# Designing a minibinder against an archaeal HAD family hydrolase

The target is a HAD family hydrolase from a Candidatus Bathyarchaeota archaeon.

Target sequence: MKIGFDLDGVLCDTDMNFLRLLERVPPFQDDLEKMMEFEVWYFNERKPLLNPENFMSEGDEYYIITGRDNRFHGEVTEMWCRKFTPNAKGVYCVGEYPKPVEEGKAKKIVELGLDVYIDDHPVTVKKLRATLPSHVKVIQYGGRWIK

Starting minibinder: MKLSEKQLQKIYDKAEERFPDEAQVKLFKYNVEYIFKNIPEELKEEFVDYVLSKLEKEDDFDKVFAKLEKLLELIGNPEAFKKFLNQ

Backbone model:
Amino acid sequence: MKIGFDLDGVLCDTDMNFLRLLERVPPFQDDLEKMMEFEVWYFNERKPLLNPENFMSEGDEYYIITGRDNRFHGEVTEMWCRKFTPNAKGVYCVGEYPKPVEEGKAKKIVELGLDVYIDDHPVTVKKLRATLPSHVKVIQYGGRWIK
Amino acid sequence: MKLSEKQLQKIYDKAEERFPDEAQVKLFKYNVEYIFKNIPEELKEEFVDYVLSKLEKEDDFDKVFAKLEKLLELIGNPEAFKKFLNQ
Repeated sequence: MKIGFDLDGVLCDTDMNFLRLLERVPPFQDDLEKMMEFEVWYFNERKPLLNPENFMSEGDEYYIITGRDNRFHGEVTEMWCRKFTPNAKGVYCVGEYPKPVEEGKAKKIVELGLDVYIDDHPVTVKKLRATLPSHVKVIQYGGRWIK
Repeated sequence: MKLSEKQLQKIYDKAEERFPDEAQVKLFKYNVEYIFKNIPEELKEEFVDYVLSKLEKEDDFDKVFAKLEKLLELIGNPEAFKKFLNQ
């Protein structure tokens, strides 16, 4: 079976409300480079929530598909996954600001021929269920609501 | 080192003690430093005393940080800034 995992809120302890706070404070609004440095540090310091292999049978493969933007966060995401999810067959940051992240997720899910995709975001799950082929199981698990 | 700078270090030490998340501590320190550098010298000691008082009375990051957010809005208005510190 080919299984896709979202990263933030599923495999690592990212707090999306905290990230939104970073983006609205004046020191970072006045210095985008400093904001980006803080975000890279923040993503590098995320703690793993679970091991994807605990959900897998022999012969299963897994992939990481995250709404992070590859231009800004691809490198830190690759480094983190090399440490905590080293057996992933691929790590894909599919975010393209300002496009909705589910578009990039849906495209990659179909491209890879995934059987299952696991995401914590209820709106993303709803949209993926509505647009993906019916044989793709989209499971809501975890939550950005973990603090 | 000036007294206000020494008290600034006390703020950093207290934040590390109070807030459970290193990211919260880091963001708090960065914004405290930003305000400190950008307000008039005569307000610095009063600002530091205010922040220390809030850290002593409150351990909820969101509540304490909301006060910093208000002060950030007021940096360009020293009279309003000082008035806020006295509430």

All structures and binding outcomes described here come from computation, and none has been measured.

## Positions 27 and 30 on the binder's second helix

The first variant, Leu27Tyr, is predicted to bind more weakly than the starting design. The binder's Leu27 sits in a hydrophobic patch formed by the target's Phe18, Leu21, Leu22, Phe28 and Phe38. With tyrosine there, the complex cannot be modelled reliably. A reasonable inference is that a rigid ring tipped with a hydroxyl fits poorly where a smaller, branched hydrocarbon sat.

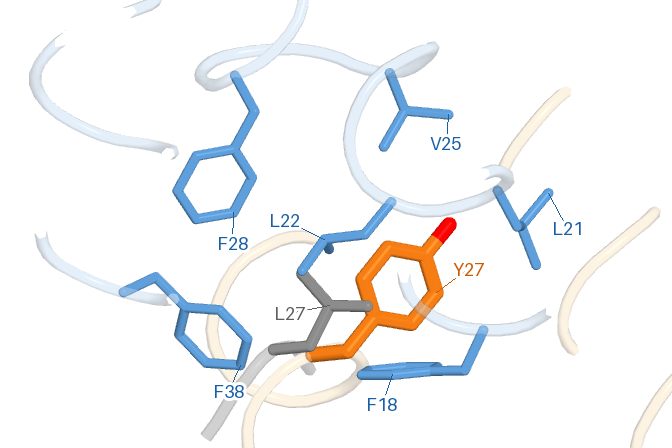
Leu27Tyr, with the old side chain in gray, the new one in orange and target residues including Phe18, Leu22 and Phe28 in blue. Here and below, any dashes link polar atoms that lie close in one sampled model; the description keeps to bonds found in a majority of the models.

Leu27Asn also ranks lower than the starting design and yields no dependable binding arrangement. Asparagine branches much as leucine does, but its amide needs hydrogen-bond partners. Among the target's leucines and phenylalanines, it would probably give up water and get little in return.

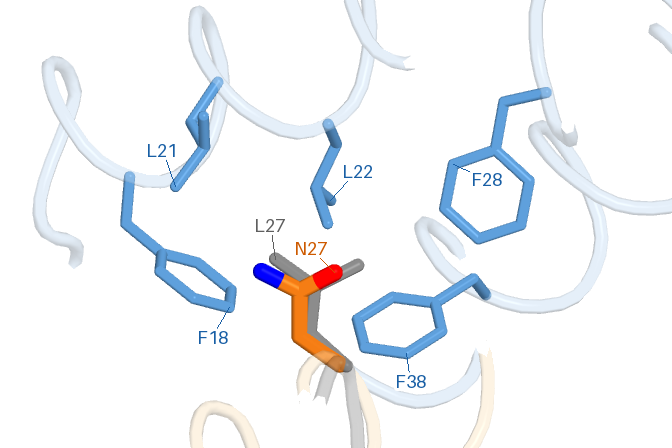
Leu27Asn laid onto the starting pose, among the target's Phe18, Leu21, Leu22, Phe28 and Phe38.

Leu27Phe together with Phe61Ile gives a poorer predicted binder. The binder's Phe61, on helix 4, normally rests against the target's Phe18 and Leu21, so both substitutions affect the same patch. Both keep the surface hydrophobic, yet the binder's placement becomes uncertain. This suggests that shape matters too, although neither substitution can be blamed individually.

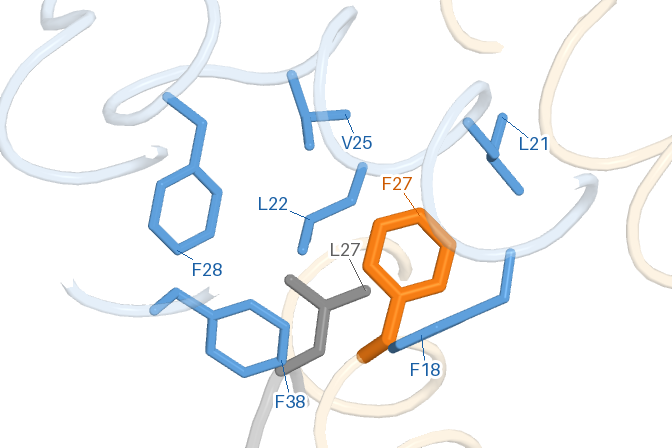
Leu27Phe with the target's Phe18, Leu21, Leu22, Val25, Phe28 and Phe38.

With Tyr30Phe, computed binding goes down. The binder's Tyr30 lies about one helical turn beyond Leu27 and leans on the target's Pro27 and Phe28. Phenylalanine removes only the hydroxyl, but the variant has no trustworthy pose. No hydrogen bond from that hydroxyl to the target is seen, so the contacts do not explain the loss.

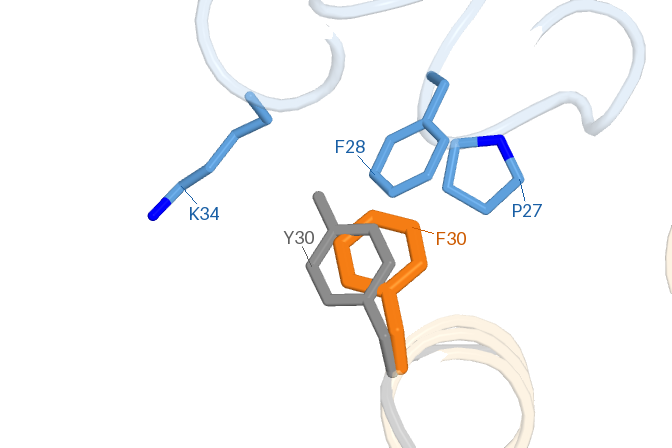
Tyr30Phe overlaid on the starting pose, beside the target's Pro27, Phe28 and Lys34.

Tyr30Arg is predicted to be damaging. It puts a long, positively charged side chain where a ring met the target's Pro27 and Phe28, and no reliable complex emerges. The charge may suit those nonpolar neighbors poorly, and the target's nearby Lys34 could repel it.

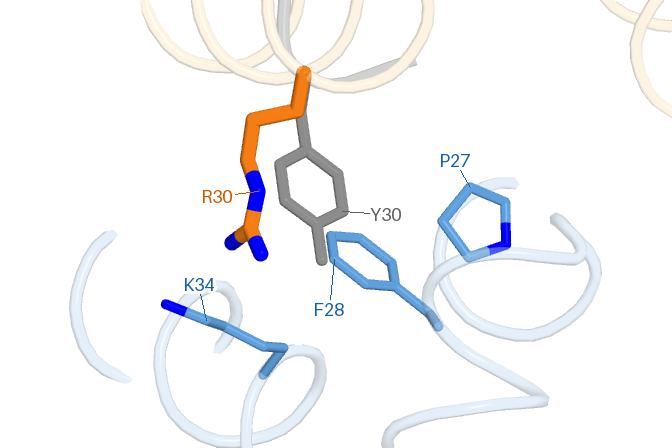
Tyr30Arg placed on the starting pose, with the target's Pro27, Phe28 and Lys34.

Leu27Lys ranks lower than the starting design, which is still the best design so far. The binder again cannot be placed with confidence. Lysine has a hydrocarbon stem, but burying its charged tip in the target's hydrophobic patch is likely to be costly.

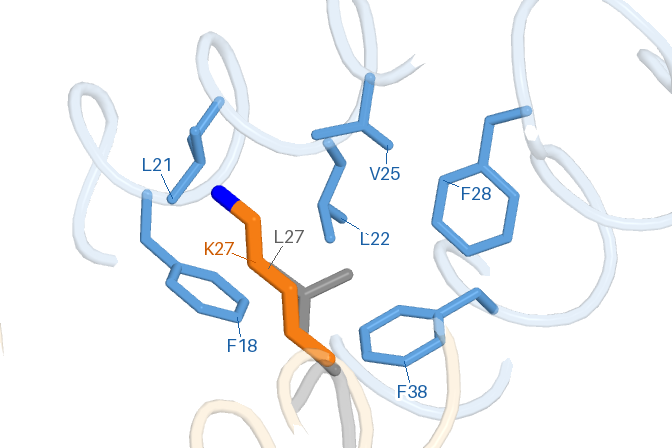
Leu27Lys laid onto the starting pose, near target residues including Phe18, Leu22 and Phe28.

Tyr30Ile is predicted to bind far more tightly and becomes the best design so far. Ile30 keeps the contacts with the target's Pro27 and Phe28 and adds Lys34 and Phe38. Other binder residues adjust: Asn31 now meets the target's Val25 and Tyr34 reaches its Pro26, while Leu72 loses touch with its Pro27. A compact, branched hydrocarbon may let helix 2 settle in a way that the rings and arginine do not. Ile30 is carried forward.

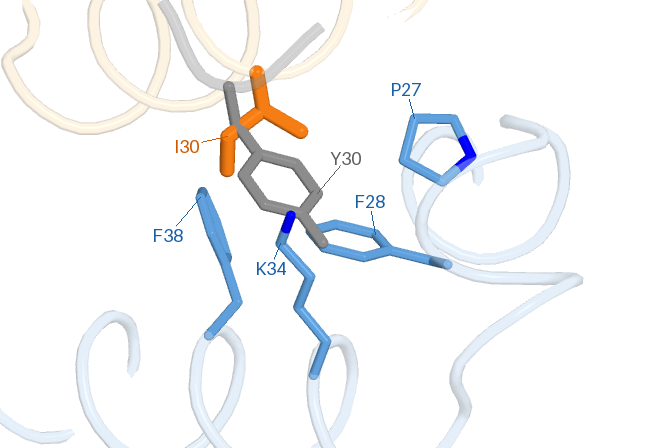
Tyr30Ile with the target's Pro27, Phe28, Lys34 and Phe38.

## Helix 4 and the surrounding positions

Leu72Ala is a poorer predicted binder than the Ile30 design. Leu72, on the binder's helix 4, rests against the target's Pro26, which alanine only grazes. The binder's Asn31 also loses the target's Val25 and Pro27, and its Tyr34 loses a hydrogen bond to the target's Asp30. The longer side chain may therefore help seat this whole edge.

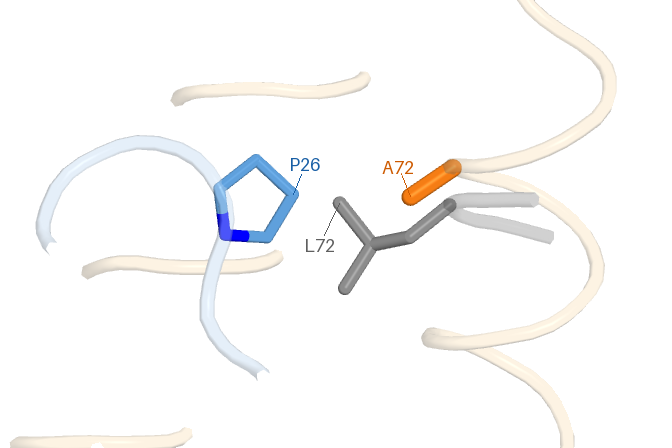
Leu72Ala beside the target's Pro26.

With Leu27Arg and Glu69Thr together, computed binding drops sharply, and no credible pose remains. One substitution puts a charge at the hydrophobic patch, while the other removes the salt bridge between the binder's Glu69 and the target's Arg24. Either could hurt, and their shares cannot be separated.

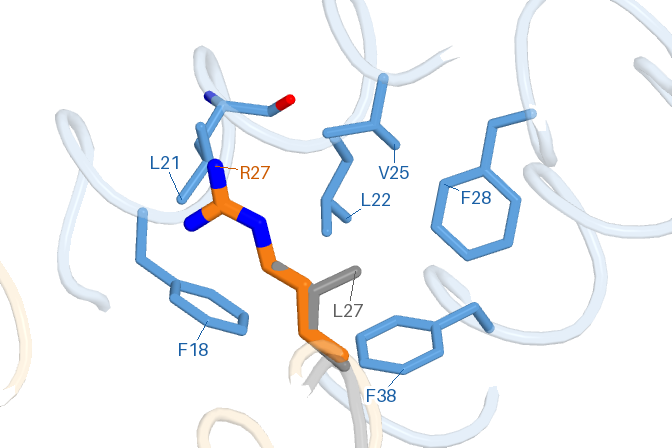
Leu27Arg overlaid on the earlier pose, with target residues including Phe18, Leu22 and Phe28.

Lys67Leu is predicted to be tolerated, ranking about level with the best design so far, and is not kept. Although position 67 is on helix 4, neither side chain makes lasting contact with the target, so the added hydrophobic surface presumably has nothing there to engage.

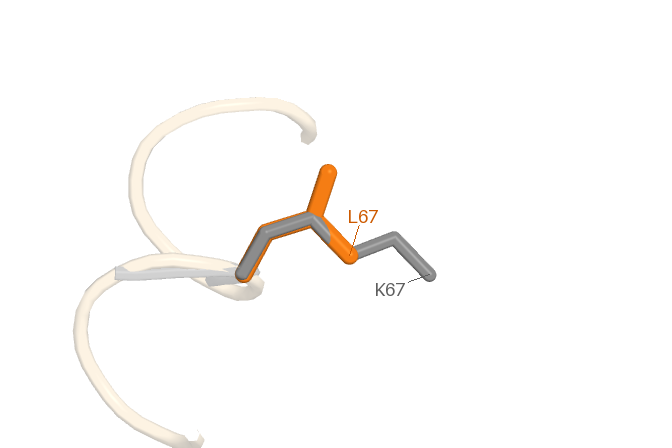
Lys67Leu, with no target residue close enough to draw.

Lys10Arg with Val64Asn is predicted to bind far more weakly. Neither position, on helices 1 and 4 respectively, touches the target steadily before or after. Even so, the pose shifts, the binder's Asn31 leaves the target's Val25, and its Tyr34 loses the hydrogen bond to the target's Asp30. An indirect effect through the binder's own packing is possible, but the contacts reveal no cause.

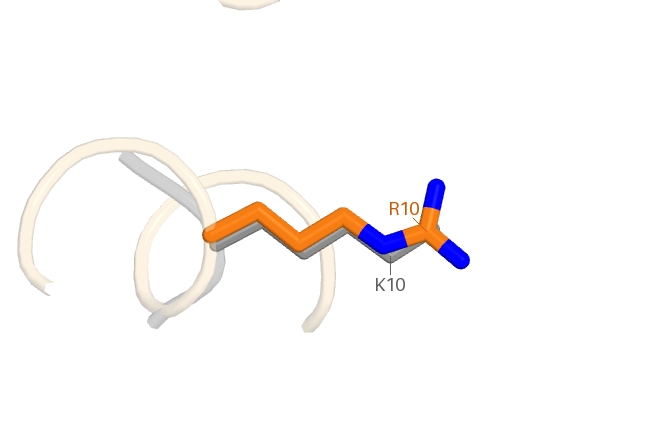
Lys10Arg with the old binder laid onto the new pose and no target residue near enough to draw.

## The flanks of helix 2

Glu22Ser ranks far lower than the best design so far. The binder's Glu22 lies against the target's Trp41 and close to its Glu45, a like charge. Serine would relieve that repulsion, yet the complex can no longer be modelled confidently. Perhaps reaching the tryptophan matters more than the charge penalty, or serine supports the helix less well.

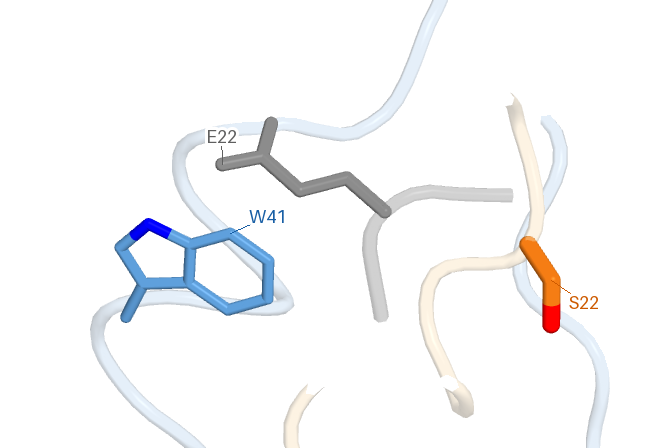
Glu22Ser laid onto the earlier pose, beside the target's Trp41.

Lys10Arg combined with Asn31Phe is predicted to be advantageous, and both enter the best design so far. Asn31 touches the target's Val25 and Pro27, whereas Phe31 covers Val25 and Pro26. The binder's Leu27 trades the target's Leu21 for Val25, its Phe65 gains the target's Arg24, and its Tyr34 gives up the hydrogen bond to Asp30 of the target. A ring on this nonpolar surface is a plausible source of the gain, since Arg10 makes no steady contact, but no variant tests Phe31 alone.

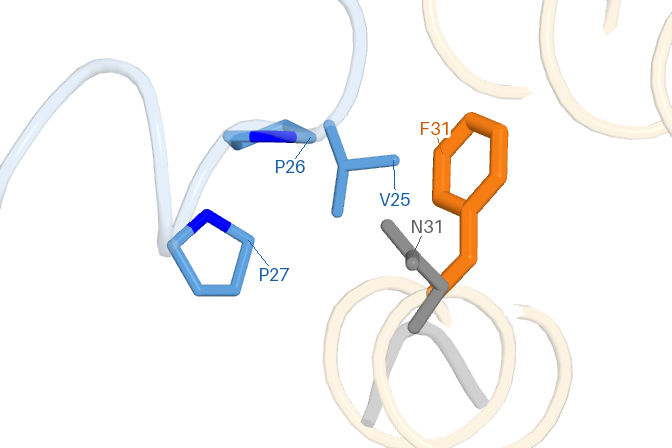
Asn31Phe with the target's Val25, Pro26 and Pro27.

## Helix 3 and the aromatic face of helix 4

Lys44Arg with Val64Asn leaves computed binding about the same and is not kept. Neither position 44, on helix 3, nor position 64 consistently engages the target before or after. This variant contains both Arg10 and Asn64, the pair that ranked far lower earlier, so that penalty appears to depend on the surrounding sequence.

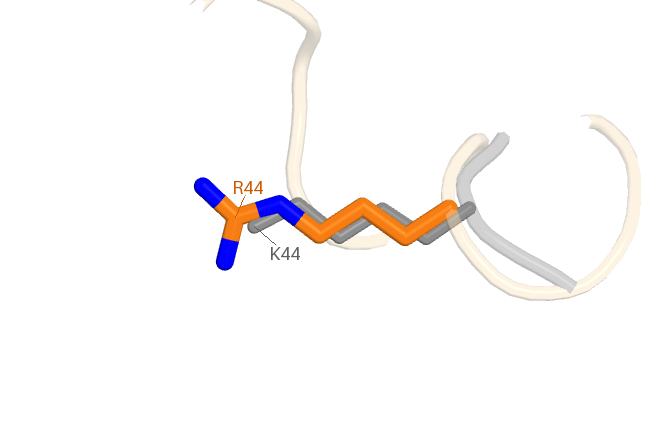
Lys44Arg, with no target residue within drawing range.

Ser53Glu ranks about level with the best design so far and is also left behind. Neither serine nor glutamate at this helix 3 position holds a target contact, which probably explains why the added charge matters little.

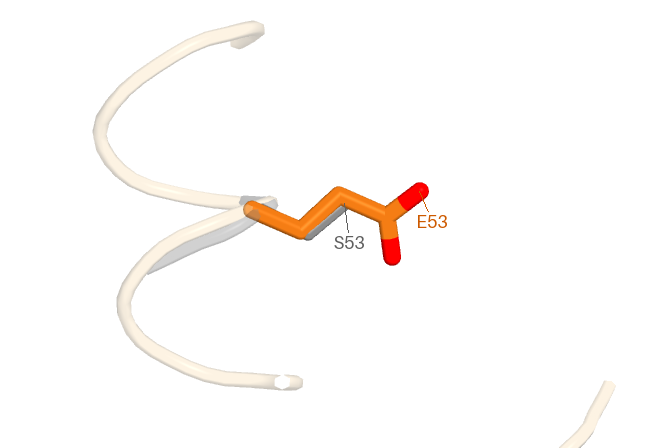
Ser53Glu, with no target residue close enough to show.

Phe61Met with Phe65Tyr gives a far poorer predicted binder. Phe61 lies against the target's Phe18 and Leu21, while methionine holds neither. Phe65 covers the target's Leu21, Arg24 and Val25, while tyrosine keeps only Leu21. A flexible chain and an added hydroxyl together seem to loosen helix 4's modelled hold, though their effects cannot be separated.

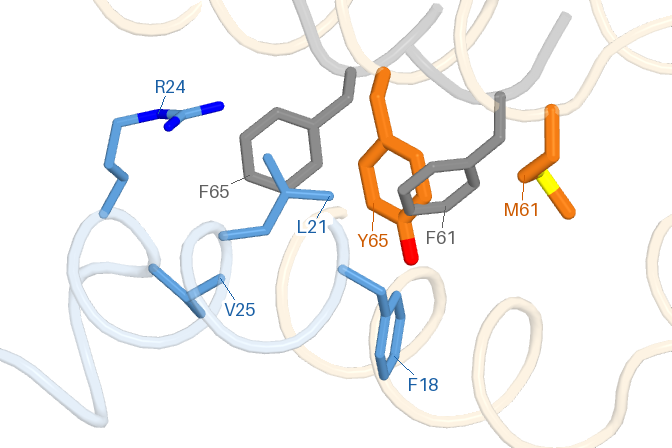
Phe65Tyr and Phe61Met with the target's Phe18, Leu21, Arg24 and Val25.

## The whole interface

The best design overall carries Lys10Arg, Tyr30Ile and Asn31Phe. It is predicted to bind far more tightly than the starting design, with a confidently modelled interface.

Final sequence: MKLSEKQLQRIYDKAEERFPDEAQVKLFKIFVEYIFKNIPEELKEEFVDYVLSKLEKEDDFDKVFAKLEKLLELIGNPEAFKKFLNQ

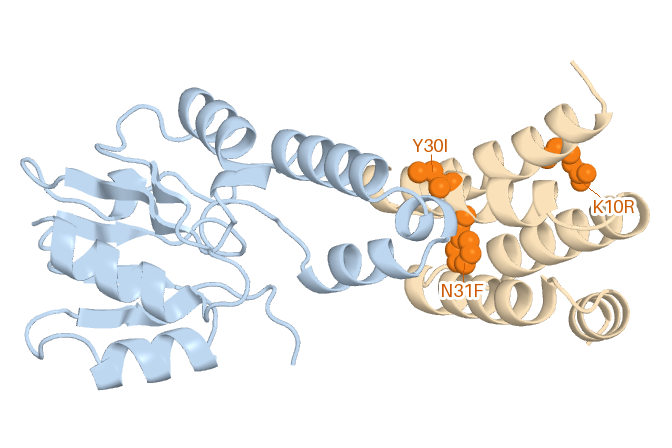
The final complex, with the target in pale blue, the binder in pale orange and the substituted side chains as orange spheres.

The predictions favor a closely fitted hydrophobic face on binder helices 2 and 4. At its center they favor branched aliphatic side chains, leucine at 27 and isoleucine at 30. Around these they favor the pair of phenylalanines at 61 and 65, probably another at 31, and leucine over alanine at 72. Glu22 is worth keeping against the target's Trp41, and Glu69 offers a salt bridge to its Arg24, though that is never tested alone. The binder's Ala23, Gln24, Lys26 and Tyr34 also line the interface but are not varied.

The predictions disfavor polar, charged and probably aromatic residues at 27, rings or arginine at 30, and short side chains at 22 or 72. Substitutions away from the interface bring no predicted gain on their own and are not always harmless.